# Substitutions in a nanobody against a Chlorobiaceae anti-sigma factor antagonist

Target, an anti-sigma factor antagonist from Chlorobiaceae: MIFHLDTSTGQSVGIVTLKNRIDASNSSELQKVFTQWLQQASVFIFDCKELDFIDSSGLGAIVSCLRKALEQHGDLKLAALGPKVSMIFELTKAKQLFSIFSDATEALQSFSTVGTK

Starting binder, a 122-residue nanobody: EVQLVESGGGLVQPGRSLTLSCAASGFISDDDVMGWYRQAPGKQRELVALIGDGKLFYADSVKGRFTISRDNAKNSIYLQMNSLRPEDTALYYCAKFILERSGGYPLLYEYWGQGTQVTVSS

The predicted pose of the binder on its target:
């Protein structure tokens, strides 16, 4: 997984690229490093374009990351869910928890300060 | 609190069949997401099958051989395992997932059984 900070919208957005699998082997690592990334941003995009598989441990880790971002008055949005991963989110009803976008660029634009209330 | 109890595991020869059962102590409905996972020695726990909201999912390694089903009157799910192979040897866990939004915060509740052993060998 790869992290970078994007400031092009006028606010700091953490962009996380998830790759291959998020499962029991790496879900604890994701949660650990996310706590460190929260020191740099409170709003995040998880780009899932290269994410091929997720299980309940991986889903739980992503939901935990969302909860931590919300606790800091931020958010965590998802982008580019592949068909297999999307089905797991659908079956668990986790899609209802997230704002989900077709790609990371659309998700990033959703954090624009233009027209906010 | 949900308690899940698996049964039906055992030692079988390759090519044979087994049916696993999972009885839930709490209420279940068609909207609840439940499923079967397995963990082979020295490997990570992996998803086998899910059932929920009128939809089914199977891992590629078991498609066409395994069938998940639900009986809400018995608060149970089942895994029919046909054409068993040595690589299906694992501890099989029943799981239930509940997703709630409490006070605006997402909460994922995971409930797991203790597992039932399936051993496939000649």
């Amino acid at each position: 997984m790869i992290f970078h900070l994007d400031t092009s919208t006028g606010q700091s957005v953490g962009i996380v690229t998830l790759k291959n699998r998020i499962d029991a082997s790496n879900s604890s690592e994701l949660q650990k490093v996310f706590t460190q990334w929260l020191q740099q941003a409170s709003v995040f995009i998880f780009d899932c374009k290269e994410l091929d598989f997720i299980d309940s441990s991986g889903l739980g880790a992503i939901v935990s990351c969302l909860r931590k971002a919300l606790e800091q008055h931020g958010d965590l949005k998802l982008a580019a869910l592949g068909p297999k991963v999307s089905m797991i989110f659908e079956l668990t009803k986790a899609k209802q928890l997230f704002s989900i976008f077709s790609d990371a660029t659309e998700a990033l634009q959703s954090f624009s300060t233009v027209g906010t209330k | 609190e949900v308690q899940l109890v698996e049964s039906g595991g055992g030692l079988v020869q390759p090519g044979r069949s087994l049916t696993l059962s999972c009885a839930a102590s709490g209420f279940i409905s068609d909207d609840d997401v439940m499923g079967w996972y397995r963990q082979a020695p020295g490997k990570q726990r992996e998803l086998v099958a899910l059932i929920g909201d009128g939809k089914l999912f199977y891992a590629d390694s078991v498609k066409g051989r395994f069938t998940i089903s639900r009986d809400n009157a018995k608060n149970s799910i089942y895994l029919q395992m046909n054409s068993l192979r040595p690589e299906d040897t694992a501890l099989y866990y029943c799981a239930k997932f509940i997703l709630e939004r409490s006070g605006g915060y997402p909460l994922l509740y995971e409930y797991w059984g203790q597992g039932t052993q399936v051993t496939v060998s000649s």

The target site was largely helical. Its nonpolar residues included Val63, Leu70, Ile88, Leu91 and Leu97, and its polar ones Ser56, Arg67, Glu71, Glu90 and Lys93. Numbering is sequential along each chain and follows no antibody scheme.

Nothing was measured in the laboratory; all structures and outcomes were computed. Each variant was made from, and compared with, the best design so far.

## Phe97Tyr

Binder Phe97, in CDR3, lay against target Ser56. The complex with the Phe97Tyr variant was predicted to be about as tight as the starting one. The variant could not be placed confidently, so the role of the added hydroxyl was unclear. Phe97 was retained.

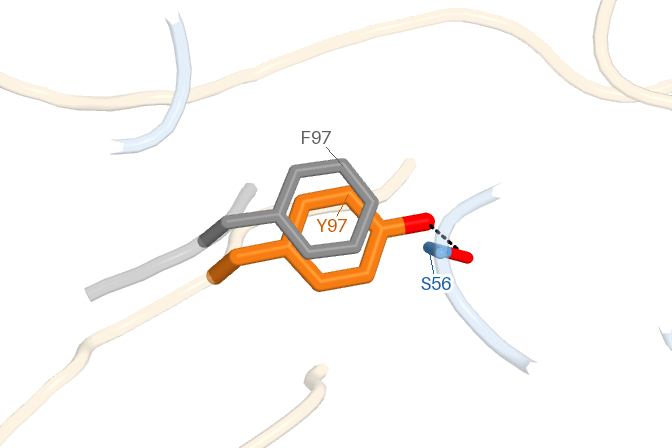
Phe97Tyr beside target Ser56, with the old side chain in gray, the new one in orange and the target in blue. Here and below, any dashes link polar atoms that lie close in one sampled model; the text goes by what most predictions agree on, which may be fewer bonds.

## Tyr105Asp and Pro106Phe

In CDR3, binder Tyr105 touched target Arg67, Leu70 and Glu71, while Pro106 touched target Val63 and Leu97. Together, Tyr105Asp and Pro106Phe weakened predicted binding and were dropped. No reliable geometry emerged. An acid near Glu71 or the loss of proline's rigidity could have been responsible, but the pair did not separate these effects.

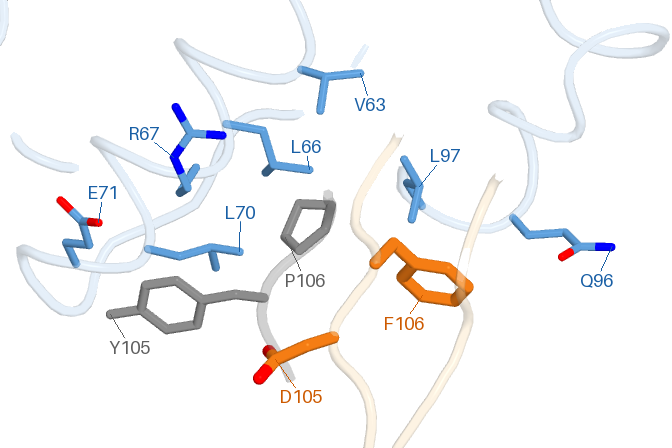
Tyr105Asp and Pro106Phe laid onto the earlier design's pose, with target Val63, Arg67, Leu70, Glu71 and Leu97.

## Leu50Thr and Arg101Lys

Binder Leu50, in CDR2, contacted target Leu91, and Arg101, in CDR3, contacted target Leu97. With Leu50Thr and Arg101Lys in place, the binder was predicted to hold the target more loosely, and neither was kept. Its placement was uncertain. Both new side chains are smaller, so either might have cost some packing.

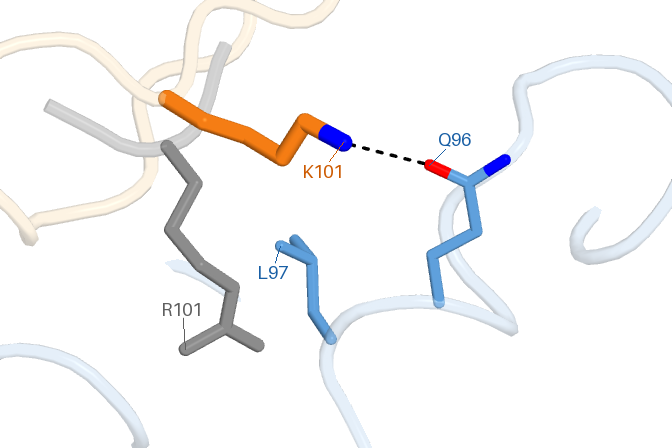
Arg101Lys with target Gln96 and Leu97.

## Leu50Trp

Binder Leu50, whose only target partner was Leu91, was replaced by tryptophan. The binder bearing Leu50Trp was predicted to stick better than the starting design, and it became the best design so far.

Trp50 reached target Asp55, Ser56, Ile88, Leu91 and Thr92, suggesting that the broad indole ring filled space that leucine had left open. Elsewhere, binder Tyr37 gained a hydrogen bond to target Ser56, and binder Phe57 exchanged target Leu91 for Phe53.

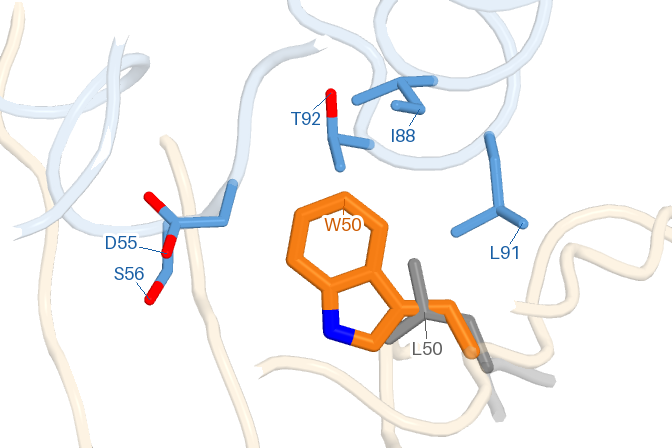
Leu50Trp among target Asp55, Ser56, Ile88, Leu91 and Thr92.

## Leu107Tyr

Binder Leu107, in CDR3, only grazed target Arg67. The modelled complex with the Leu107Tyr variant was far tighter than with the best design so far, and the substitution was carried forward. Tyr107 packed against Arg67, probably because a flat ring offers arginine a broader surface than a branched chain does.

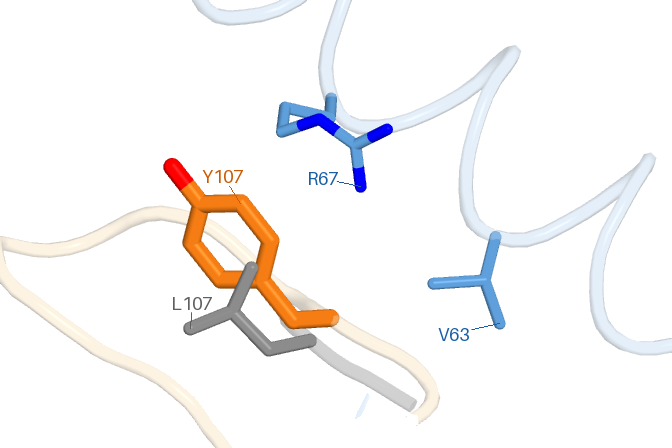
Leu107Tyr with target Val63 and Arg67.

## Leu56Ile and Tyr107Phe

Binder Leu56, in CDR2, brushed target Met87 and Leu91, while Tyr107 rested on target Arg67. Leu56Ile with Tyr107Phe had little effect on predicted binding, and the pair was not kept. Ile56 remained peripheral, and Phe107 still met Arg67. This suggested that the ring at 107 mattered more than its hydroxyl.

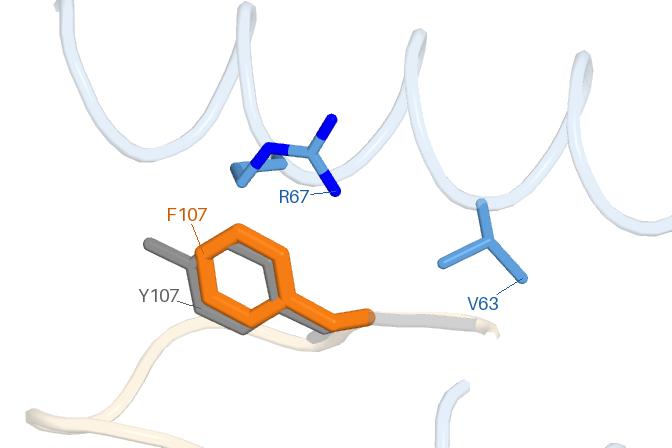
Tyr107Phe with target Val63 and Arg67.

## Tyr105Gly

The ring of binder Tyr105 spanned target Arg67, Leu70 and Glu71. Once Tyr105Gly was introduced, the binder was expected to bind more loosely, so tyrosine stayed. Gly105 made no lasting target contact. A new hydrogen bond from binder Arg101 to the backbone of target Gln96 apparently did not make up for the missing ring.

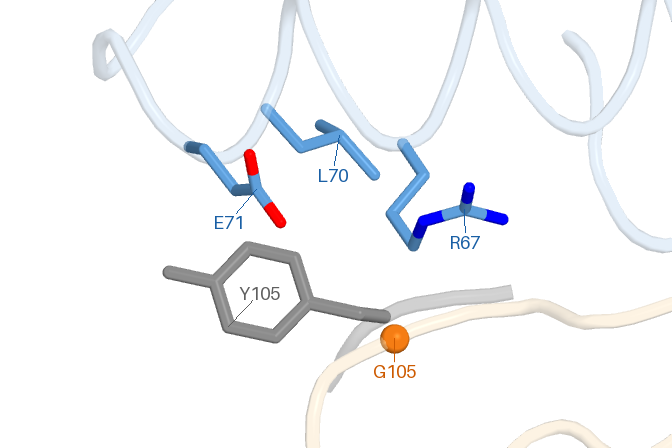
Tyr105Gly with target Arg67, Leu70 and Glu71.

## Lys55Arg

Binder Lys55, in CDR2, touched target Leu91 and formed a salt bridge with target Glu90. The binder bearing Lys55Arg was predicted to stick about as well as the best design so far, which was left unchanged. Arg55 reproduced these contacts, consistent with one long cationic side chain standing in for another.

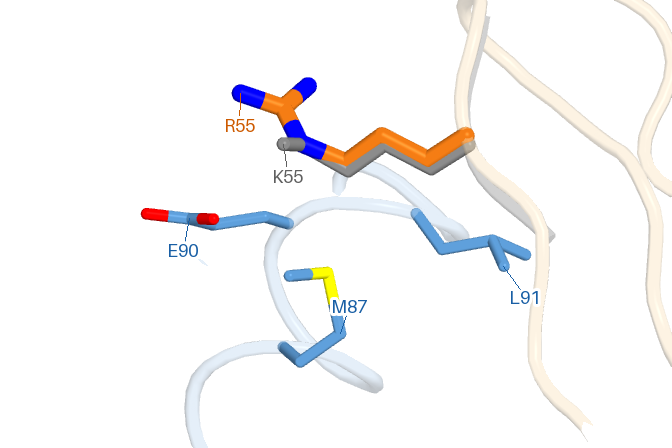
Lys55Arg with target Met87, Glu90 and Leu91.

## Pro106Ile

Binder Pro106 now sat against target Val63, Leu66, Arg67, Leu70 and Leu97, and its backbone hydrogen-bonded to Arg67. The complex with the Pro106Ile variant was predicted to be far weaker, and proline was retained. The new contacts could not be assigned reliably. Because isoleucine is also nonpolar, the loss probably reflected a need for proline's compact shape or backbone constraint.

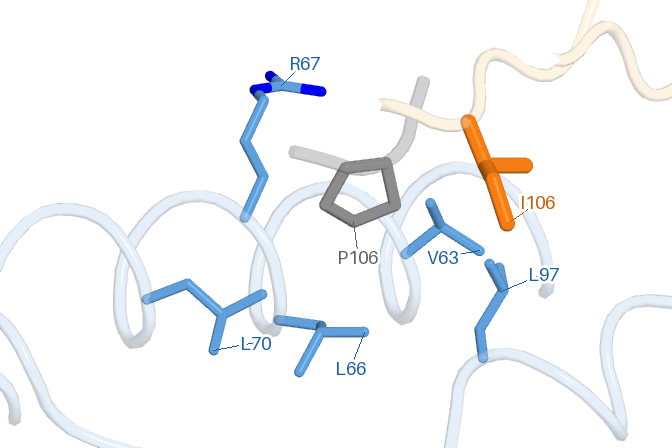
Pro106Ile with target Val63, Leu66, Arg67, Leu70 and Leu97.

## Val33Gln

Binder Val33, in CDR1, contacted target Leu91 and Thr92. Val33Gln greatly weakened predicted binding and was discarded. Gln33 touched target Thr92 and Lys93 but no longer Leu91, and the hydrogen bond from binder Tyr37 to target Ser56 disappeared. The longer, polar side chain probably fitted poorly beside Leu91 and unsettled the surrounding interface.

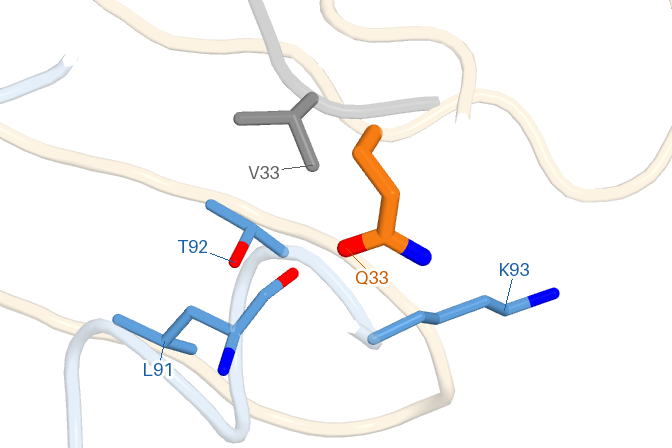
Val33Gln with target Leu91, Thr92 and Lys93.

## Gly52Met

Binder Gly52, in CDR2, made only marginal contact with target Leu91. With Gly52Met in place, computed binding was looser, and glycine was kept. Met52 reached target Leu91 and Lys93, but binder Trp50, Asp53 and Lys55 lost their packing against target Leu91, Lys93 and Glu90, respectively. The added bulk seemed to displace its neighbours.

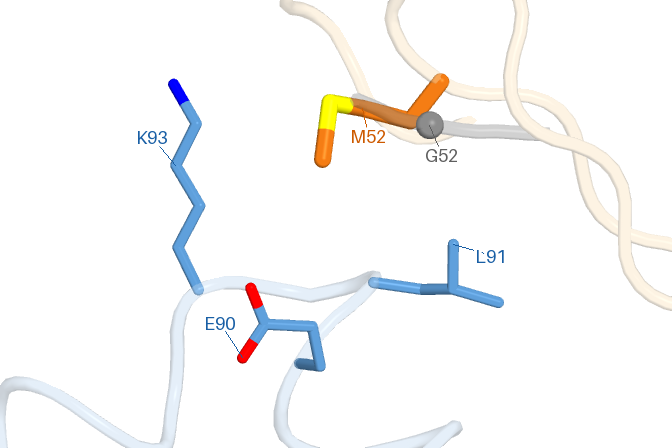
Gly52Met with target Glu90, Leu91 and Lys93.

## Leu56Thr and Phe97Val

Binder Leu56 lay at the edge of target Met87 and Leu91, and Phe97 pressed on target Ser56. The binder bearing Leu56Thr and Phe97Val was predicted to stick better than the best design so far, and both were carried forward.

Thr56 only skimmed Leu91, as Val97 did Ser56. However, binder Tyr37, Leu47 and Leu108 gained contacts with target Asp55, Phe53 and Leu59, respectively, while binder Lys55 and Arg101 lost theirs with target Leu91 and Leu97. Smaller side chains may have let the surfaces settle together, although neither substitution could be credited alone.

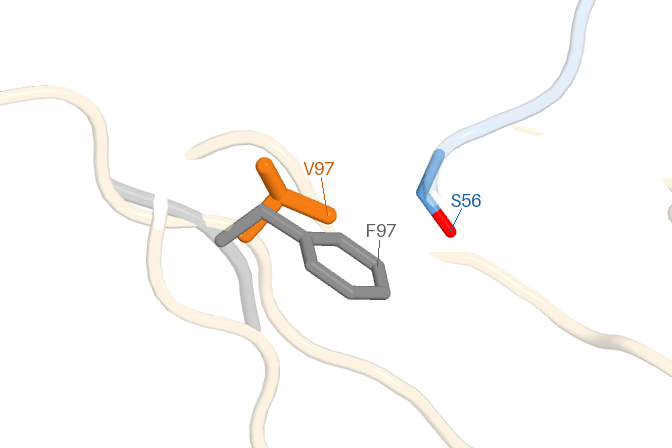
Phe97Val with target Ser56.

## Pro106Trp and Leu108Ser

Binder Pro106 occupied the patch around target Val63, Leu66, Leu70 and Leu97, and its CDR3 neighbour Leu108 covered target Leu59, Gly60 and Val63. The complex with the Pro106Trp and Leu108Ser variant was modelled as far less tight, and both were dropped.

Trp106 kept the backbone hydrogen bond to target Arg67 but packed only against Leu97, and Ser108 scarcely reached the target. Lost nonpolar packing was the likely cause, with each substitution's share unknown.

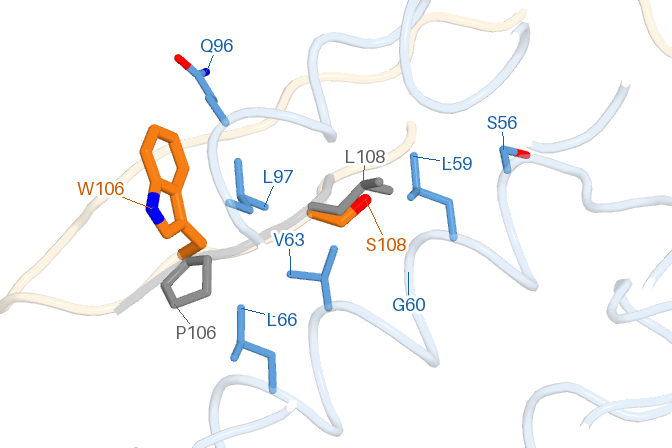
Pro106Trp and Leu108Ser with target Leu59, Gly60, Val63, Leu66 and Leu97.

## Tyr105Glu

Binder Tyr105 still lay across target Arg67, Leu70 and Glu71. Tyr105Glu weakened predicted binding and was not kept. Glu105 touched Arg67 but lost Leu70 and brought a negative charge close to Glu71. Repulsion may have contributed, although the glycine variant suggested that losing the ring was costly in itself.

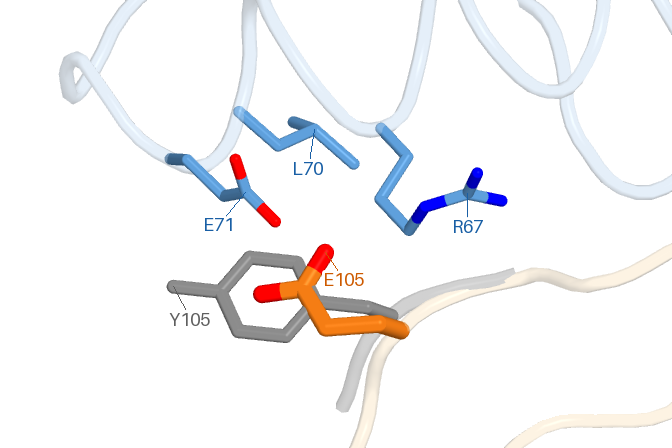
Tyr105Glu with target Arg67, Leu70 and Glu71.

## Gly52His

Binder Gly52, just within reach of target Leu91, was changed to histidine. With Gly52His, the binder was predicted to bind more loosely, and glycine stayed.

His52 contacted target Leu91 and Lys93 and hydrogen-bonded to the Leu91 backbone. Meanwhile, binder Val33, Asp53 and Lys55 lost packing against target Leu91, Lys93 and Glu90, respectively. As with methionine, crowding apparently outweighed the new contacts.

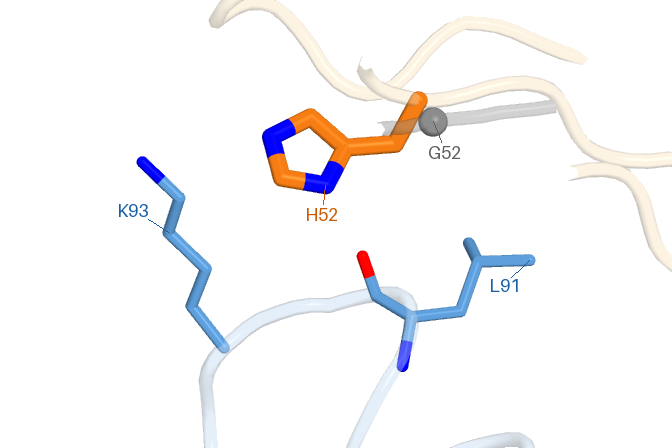
Gly52His with target Leu91 and Lys93.

## Lys55Asn

By this stage, binder Lys55 leaned on target Glu90 without a salt bridge. The binder bearing Lys55Asn was expected to stick about as well as the best design so far, and lysine was retained. Asn55 touched target Leu91 instead, and binder Phe57 lost contact with target Lys84. A positive charge at 55 therefore appeared dispensable.

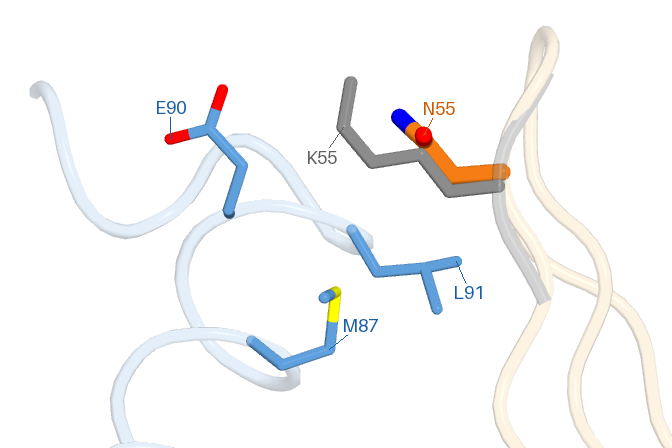
Lys55Asn with target Met87, Glu90 and Leu91.

## Final design and target preferences

The best design overall carried Leu50Trp, Leu56Thr, Phe97Val and Leu107Tyr. It was predicted to bind far better than the starting design, and its interface was modelled with confidence.

Final sequence: EVQLVESGGGLVQPGRSLTLSCAASGFISDDDVMGWYRQAPGKQRELVAWIGDGKTFYADSVKGRFTISRDNAKNSIYLQMNSLRPEDTALYYCAKVILERSGGYPYLYEYWGQGTQVTVSS

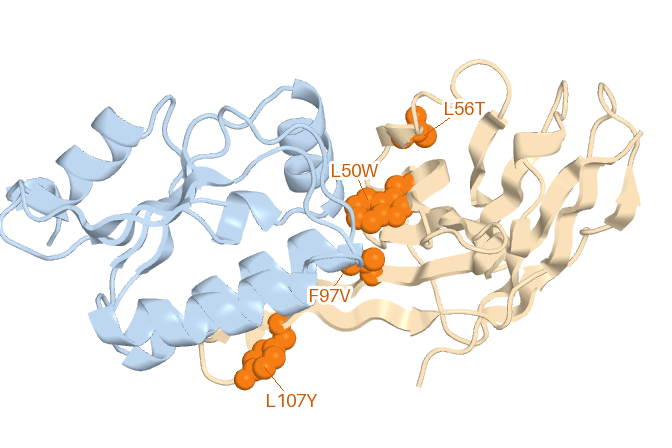
The whole final complex, with the target in pale blue, the binder in pale orange and the side chains that differ from the start as orange spheres.

The predictions favored close packing on two regions of the target. Around target Leu91 and Ser56, they favored a large aromatic at binder position 50, a compact nonpolar residue at 33 and glycine at 52. The smaller Thr56 and Val97 were favored as a pair. The binder's framework supported this region, with Tyr37 hydrogen-bonding to target Ser56, and binder Asp31 and Asp60 formed salt bridges with target Lys93 and Lys84, though none of these three was varied.

Along the target helix bearing Val63 and Arg67, the predictions favored aromatic rings at binder positions 105 and 107, proline at 106 and probably a nonpolar residue at 108. Binder position 55 tolerated lysine, arginine or asparagine. The changes to avoid, by these predictions, were bulk at 52, glutamine at 33, glycine or an acid at 105, and larger side chains in place of Pro106.